Antibody Fv variants against Nematocida SRP19

The surface this antibody Fv covers on Nematocida SRP19, a protein of the signal recognition particle, centres on a helix and the loop that follows it. Leucines lie among lysine, asparagine and glutamine side chains, the loop offers a glutamate and exposed backbone, and a second helix near the C-terminus borders the site.

Target sequence: MVEVRIYPIYFNSGIKRSQGRKVPFRNNAKAVTLQQLLKALNQLKIEYTVETKQHPKHSYELCAQFLPSTSKPEEVERLFSTTGGAVKITTDSKRQLIKDIDNLLNGSK

Starting design: VH: EVQLVQSGAEVKKPGASVKVSCKASGYTFTDYPMHWVRQAPGQGLEWIGGILPRIGKTYYRRKFQGRVTMTADTSTSTVYMELSSLRSEDTAVYYCARDGPPGFGTVGDAAYWGQGTLVTVSS VL: DVQVTQSPSSLSASVGDRVTITCRSSQSLLDPYNVINNSWYLHKPGKAPQLLIYDDTKRASGVPDRFSGSGSGTDFTLTISSLQPEDFATYYCLQSTSYSSTFGQGTKVEIK

This is the structural model for those sequences.
Amino acid sequence: MVEVRIYPIYFNSGIKRSQGRKVPFRNNAKAVTLQQLLKALNQLKIEYTVETKQHPKHSYELCAQFLPSTSKPEEVERLFSTTGGAVKITTDSKRQLIKDIDNLLNGSK
Amino acid sequence: EVQLVQSGAEVKKPGASVKVSCKASGYTFTDYPMHWVRQAPGQGLEWIGGILPRIGKTYYRRKFQGRVTMTADTSTSTVYMELSSLRSEDTAVYYCARDGPPGFGTVGDAAYWGQGTLVTVSS
Amino acid sequence: DVQVTQSPSSLSASVGDRVTITCRSSQSLLDPYNVINNSWYLHKPGKAPQLLIYDDTKRASGVPDRFSGSGSGTDFTLTISSLQPEDFATYYCLQSTSYSSTFGQGTKVEIK
Repeated sequence: MVEVRIYPIYFNSGIKRSQGRKVPFRNNAKAVTLQQLLKALNQLKIEYTVETKQHPKHSYELCAQFLPSTSKPEEVERLFSTTGGAVKITTDSKRQLIKDIDNLLNGSK
Repeated sequence: EVQLVQSGAEVKKPGASVKVSCKASGYTFTDYPMHWVRQAPGQGLEWIGGILPRIGKTYYRRKFQGRVTMTADTSTSTVYMELSSLRSEDTAVYYCARDGPPGFGTVGDAAYWGQGTLVTVSS
Repeated sequence: DVQVTQSPSSLSASVGDRVTITCRSSQSLLDPYNVINNSWYLHKPGKAPQLLIYDDTKRASGVPDRFSGSGSGTDFTLTISSLQPEDFATYYCLQSTSYSSTFGQGTKVEIK
């Protein structure tokens, strides 16, 4: 069992791996909020500690690029503020944990 | 094709223990938490606790802490719930249940429940 | 453990009626890190409970469109848009955190 950090940006399947993606690329991807990550962990019964630390690649520029070019500045700010943060989790396998979360967030009908 | 099959009805005296089994099939046993829920006569549903089969980590409702033990045997895909120091108010139907939507890319299925196990505690 | 208040405890309705059941949690909405998953179950005597709604609003497989879940935070609602004969049952919400789950007290829906 080791302590790992998981960021919402890991699960945004529409960005580049160099931008923080850790799941397979998918067309029509949606950004993943911290709240959505926490709800997935609740369903899996995985305890976590929330942290305010941001992923190094989490930025206003990335959020703006992810939204339609017609989006207002307040929409970019809202996306940035809701998709930040991190969770600390004790697990045997970070890779398996990411797969389980991805299945809940991106693998449902 | 997902199935949860529970052990048969039990009659126990106060102060004894009961161990109910729940055998899972039709899915990857270690991918989902397993929960135990009971319903006493004339009462609503009550969550007892759950277990993460991959690592054996358990969570119990506070009122059952100290009286309940849940274990998983991954070689047989079976979860067990043992309740000790039985009282008459522990008379209930006990259900195992697999939580929520599938974790393996399947279209979201209904949660799966065992058939229930009646445990009767009488003097 | 989260305290859960479900209302009403019972109701009488006719086929075709719109039915609304609510579920509230004691956990505060003011802390964005206190998130709750809400689900809804149908339970008929002699049968195992049946999942209707999970992740607050998502219908389980095979559940008809007349069932819908709404709400967020600590306040959640199940709506049956047009009650059918097979819908007379007891309904439960289940509110979950990463370490525990709590059922509401139940709402018995009876035919008028």

All structures and binding outcomes described here are computed, and none has been measured. Numbering runs sequentially along each chain, without an antibody numbering scheme. Binder residues carry VH or VL, and all other numbered residues belong to the target.

At the start, CDR-L1 lies along the first helix, while CDR-L3 and CDR-H2 meet the loop around target Lys45 and Glu47. Salt bridges join VL Asp56 to Lys39, VH Lys57 to Glu47 and VH Arg54 to Asp100. Each trial is made from the current lead and compared with it, beginning with this design.

Trial 1, VL Ile36Asn, ranks lower than the starting design. The isoleucine, in CDR-L1, hydrogen-bonds to target Lys39 through its backbone. Asparagine could in principle do the same, but the variant cannot be placed reliably on the target. The branched hydrophobic side chain may help shape the loop that presents this backbone.

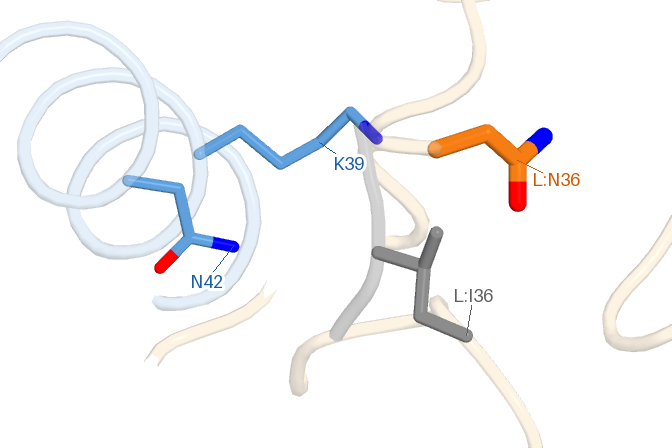
VL Ile36Asn laid onto the earlier pose near target Lys39 and Asn42, with the old side chain in gray, the new one in orange and target residues in blue. Throughout, dashed lines are the polar contacts of just the one model drawn; the text counts only contacts that most of the models share.

In trial 2, VL Ser98Glu is strongly disfavored by the calculation. This CDR-L3 serine rests against target Tyr48 and makes a backbone hydrogen bond to Asn42. With glutamate, no dependable binding geometry emerges. A long, charged side chain is probably hard to accommodate where the two proteins approach so closely.

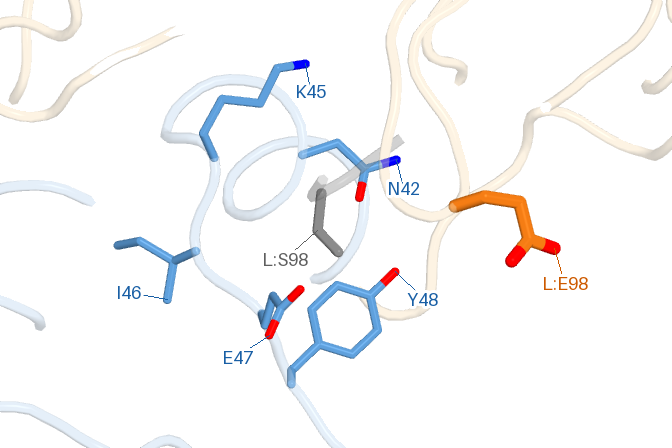
VL Ser98Glu laid onto the earlier pose, with target Asn42, Glu47 and Tyr48.

Trial 3 makes VL Asn37Gln, which is expected to be a much weaker binder. The CDR-L1 asparagine lies against target Lys39 and hydrogen-bonds both to its backbone and to Asn42. Glutamine keeps the amide but carries it one methylene farther out, plausibly too far to satisfy these partners together. Its own contacts are unknown because the modelled complex is uncertain.

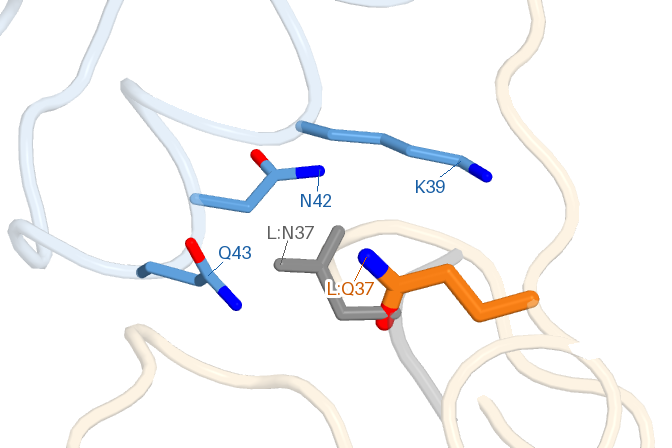
VL Asn37Gln beside target Lys39, Asn42 and Gln43.

Trial 4, VH Asp99Leu, ranks higher and becomes the current lead. The aspartate, near the base of CDR-H3, only grazes target Gln43, and the leucine has no consistent target contact in this variant, so the contacts do not explain the gain. One possibility is that a partly enclosed position suits a hydrocarbon better than a carboxylate, which is costly to remove from water.

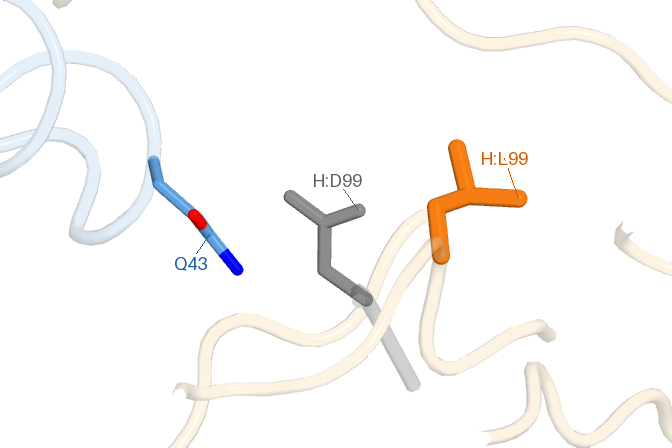
VH Asp99Leu next to target Gln43.

Trial 5 puts VL Asn37Gln into the new lead, and the result is far inferior by the score. The asparagine still bonds to target Lys39 and Asn42 in the lead, and the glutamine variant again has no trustworthy placement. Seeing this in both backgrounds supports the idea that the reach of the amide matters.

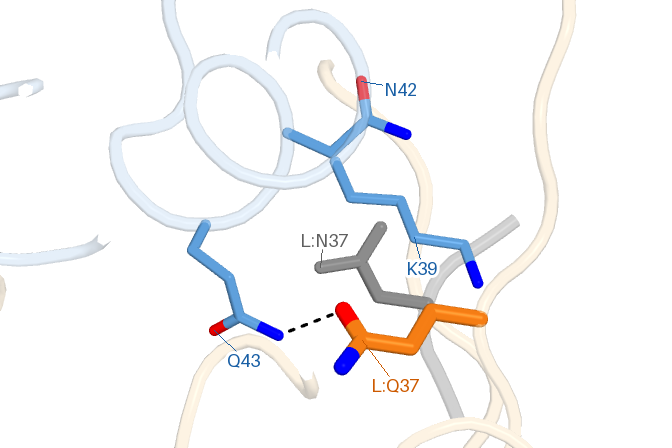
VL Asn37Gln with target Lys39, Asn42 and Gln43.

With VL Thr97Ser, trial 6 ranks lower. The backbone hydrogen bond from this CDR-L3 position to target Lys45 survives, and VH Arg54 even gains a contact with Gln96, so the interface offers no obvious cause. Serine lacks threonine's methyl group, whose loss may leave the loop less well supported.

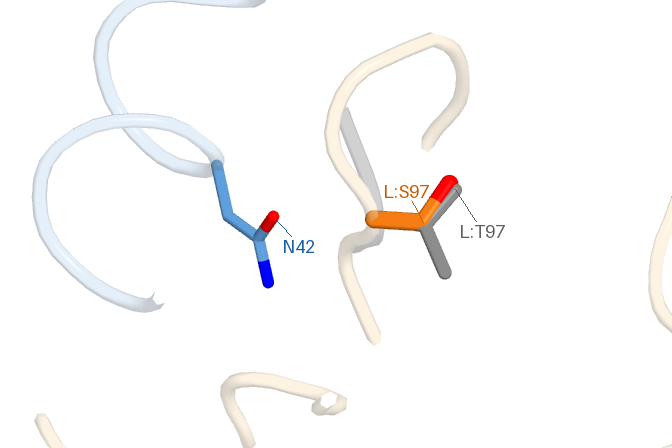
VL Thr97Ser near target Asn42.

Trial 7 introduces VL Val35His, and the calculation disfavors it heavily. The CDR-L1 valine sits against target Leu38 while its backbone bonds to Asn42. The histidine variant yields no convincing complex. I infer that a larger, more polar ring fits poorly where a compact aliphatic group meets the helix.

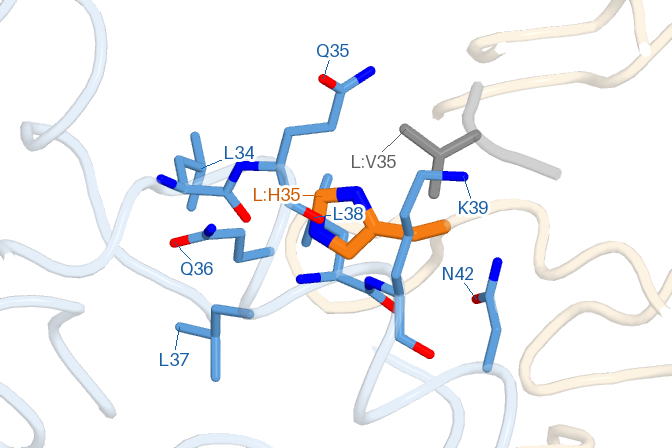
VL Val35His laid onto the earlier pose, with target Leu34, Leu38, Lys39 and Asn42.

VL Ser98Gly, in trial 8, ranks far lower. The serine's contact with target Tyr48 and backbone bond to Asn42 give way to an arrangement too uncertain to read. Glycine removes the side chain and frees the backbone. Taken with the glutamate result, this suggests that the position needs a side chain, but a small one.

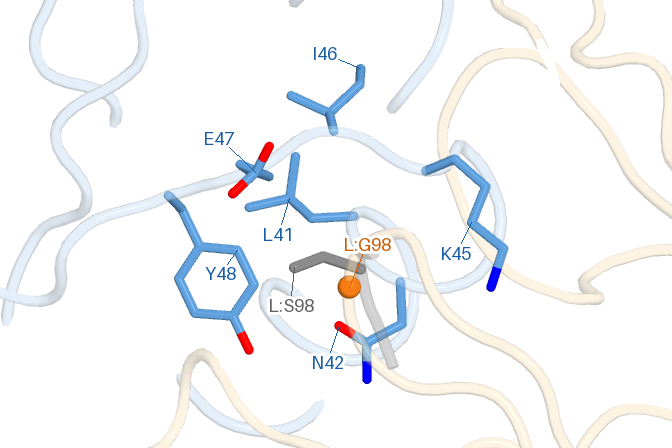
VL Ser98Gly laid onto the earlier pose, with target Asn42, Ile46 and Tyr48.

Trial 9, VL Tyr99Thr, is superior by the score and is carried forward alongside VH Asp99Leu. Both tyrosine and threonine at this CDR-L3 position lie against target Glu47, so no new contact accounts for the improvement. The smaller residue may simply sit more easily beside the target loop.

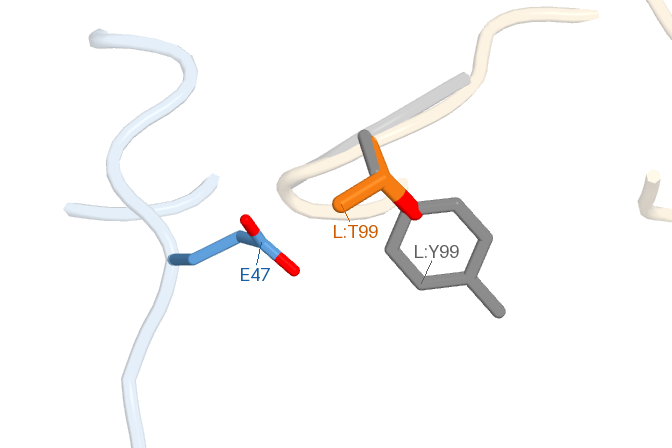
VL Tyr99Thr beside target Glu47.

Trial 10 combines VL Ile36Thr/Thr97Asn and is expected to be a weaker binder than the current lead. Both positions keep their backbone hydrogen bonds, to target Lys39 and Lys45 respectively. Elsewhere, VH His35 loses contact with Lys45, and VH Ile55 with Met1. The pair may disturb the seating of the Fv, but the cost cannot be assigned to either edit alone.

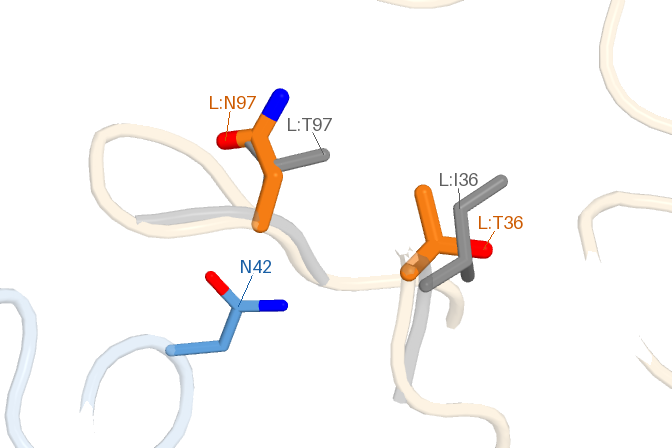
VL Ile36Thr/Thr97Asn with target Asn42.

Trial 11, VH Lys57Arg/Ala110Leu, ranks far higher, and both edits enter the current lead. In CDR-H2, the lysine's salt bridge to target Glu47 is replaced by hydrogen bonds from arginine to the backbone of Leu44 and Lys45. A guanidinium group is well suited to the carbonyls exposed at the end of a helix. At VH position 110, in CDR-H3, neither alanine nor leucine contacts the target consistently.

The Fv also shifts on the target. VH Asp31 leaves the like-charged Asp100 and settles against Asn103, bonding to it through its own backbone, and VH Tyr32 gains a hydrogen bond to the backbone of Lys109. VH Pro33 and VH His35 lose their contacts with Lys45. The new bonds and the relief of repulsion could explain the gain, though the share of each edit is unknown.

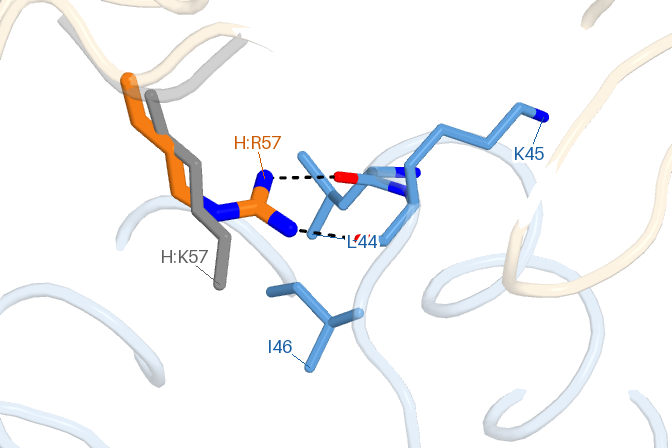
VH Lys57Arg, with the old binder laid onto the new pose beside target Leu44, Lys45 and Ile46.

In trial 12, VL Tyr33Met ranks about level with the current lead, which stays as it is. The CDR-L1 tyrosine covers target Leu34, Leu38 and Val50 and makes a backbone bond to Tyr48. Methionine retains only the Val50 contact. That loss carries no clear penalty, perhaps because a flexible hydrophobic side chain covers enough of this patch.

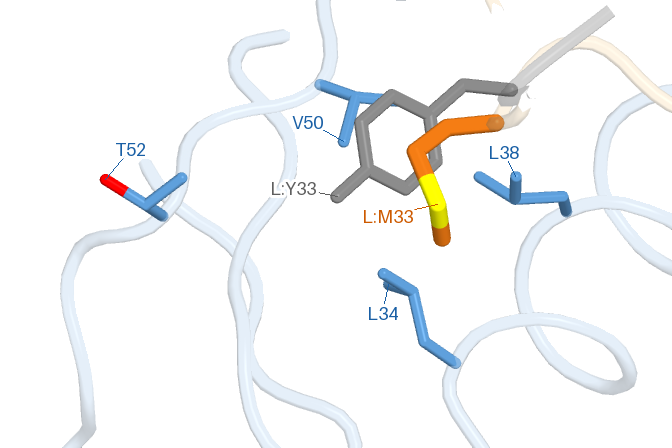
VL Tyr33Met with target Leu34, Leu38, Val50 and Thr52.

Trial 13, VH Tyr32Gln, is neither favored nor disfavored by the calculation and is not kept. The CDR-H1 tyrosine leans on target Leu104 and Lys109 and bonds to the latter's backbone, whereas glutamine only brushes these residues and Asn103. Contacts with the very end of the target chain may be worth little, since termini are often mobile.

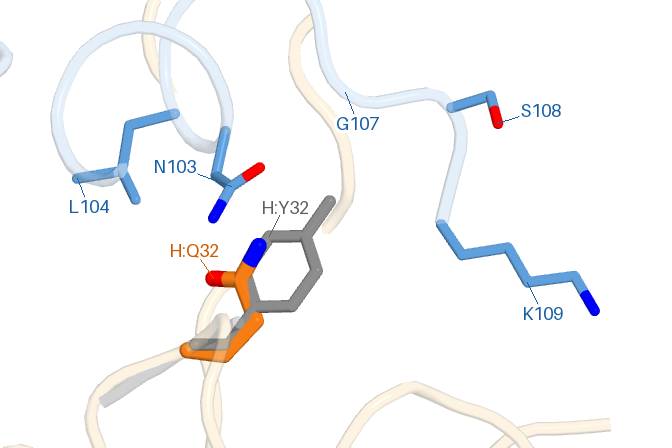
VH Tyr32Gln near target Asn103, Leu104 and Lys109.

VH Tyr32Trp, in trial 14, is about equal by the score, so tyrosine stays. Tryptophan preserves the contacts with target Leu104 and Lys109, including the hydrogen bond. VH Pro101 moves from Lys109 to Ser108, VH Val107 picks up Gln43, and VL Ser98 loses Glu47. With three different side chains ranking alike, this position appears tolerant.

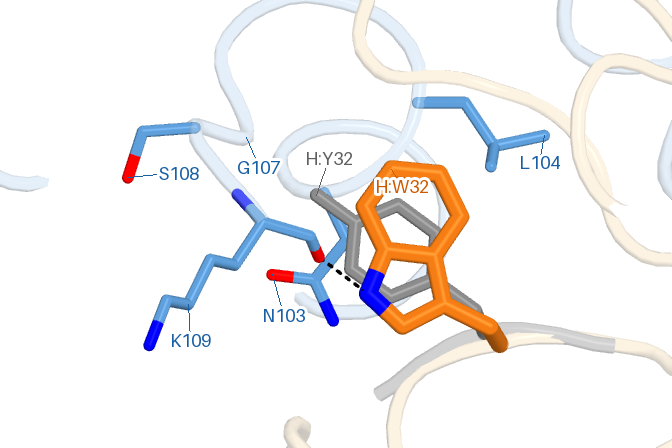
VH Tyr32Trp near target Asn103, Leu104, Ser108 and Lys109.

The best design overall is the one from trial 11, carrying VH Lys57Arg/Asp99Leu/Ala110Leu and VL Tyr99Thr. It ranks far higher than the start, and its interface is predicted with confidence. In this complex VH Leu99 does reach the target, resting against Gln43 and Leu104.

Final design: VH: EVQLVQSGAEVKKPGASVKVSCKASGYTFTDYPMHWVRQAPGQGLEWIGGILPRIGRTYYRRKFQGRVTMTADTSTSTVYMELSSLRSEDTAVYYCARLGPPGFGTVGDLAYWGQGTLVTVSS VL: DVQVTQSPSSLSASVGDRVTITCRSSQSLLDPYNVINNSWYLHKPGKAPQLLIYDDTKRASGVPDRFSGSGSGTDFTLTISSLQPEDFATYYCLQSTSTSSTFGQGTKVEIK

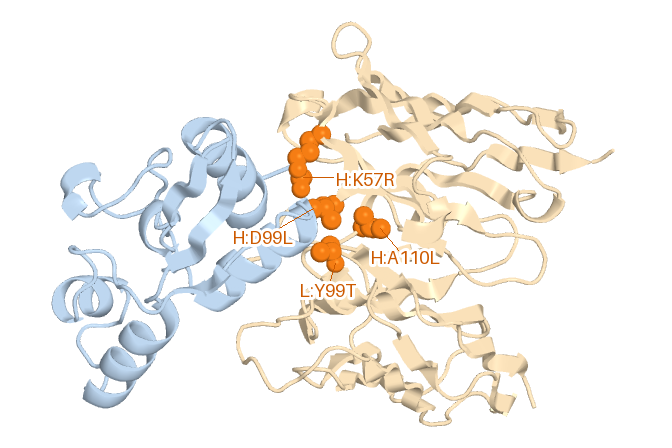
The whole final complex, with the target in pale blue, the binder in pale orange and the side chains that differ from the start as orange spheres.

The predictions favor a binder that fits closely along target Leu38 to Tyr48, with many hydrogen bonds involving backbone. The most sensitive positions tested are in VL: a compact hydrophobic Val35 against the target's Leu38, the short amide of VL Asn37 at Lys39 and Asn42, and a small VL Ser98 beside Tyr48. The branched VL Ile36 and VL Thr97 are preferred to the replacements tried, and threonine is preferred to tyrosine at VL position 99. VL Asp55 and VL Asp56 pair with Lys39 in the final model, though neither is varied here.

In VH, the calculation favors leucine over aspartate at position 99, and an arginine at 57 that reaches the target backbone, together with leucine at 110. VH position 32 accepts tyrosine, glutamine or tryptophan, and VL position 33 accepts tyrosine or methionine. The changes it most strongly disfavors are a histidine ring at VL 35, a longer amide at VL 37, and either a long acidic side chain or none at all at VL 98.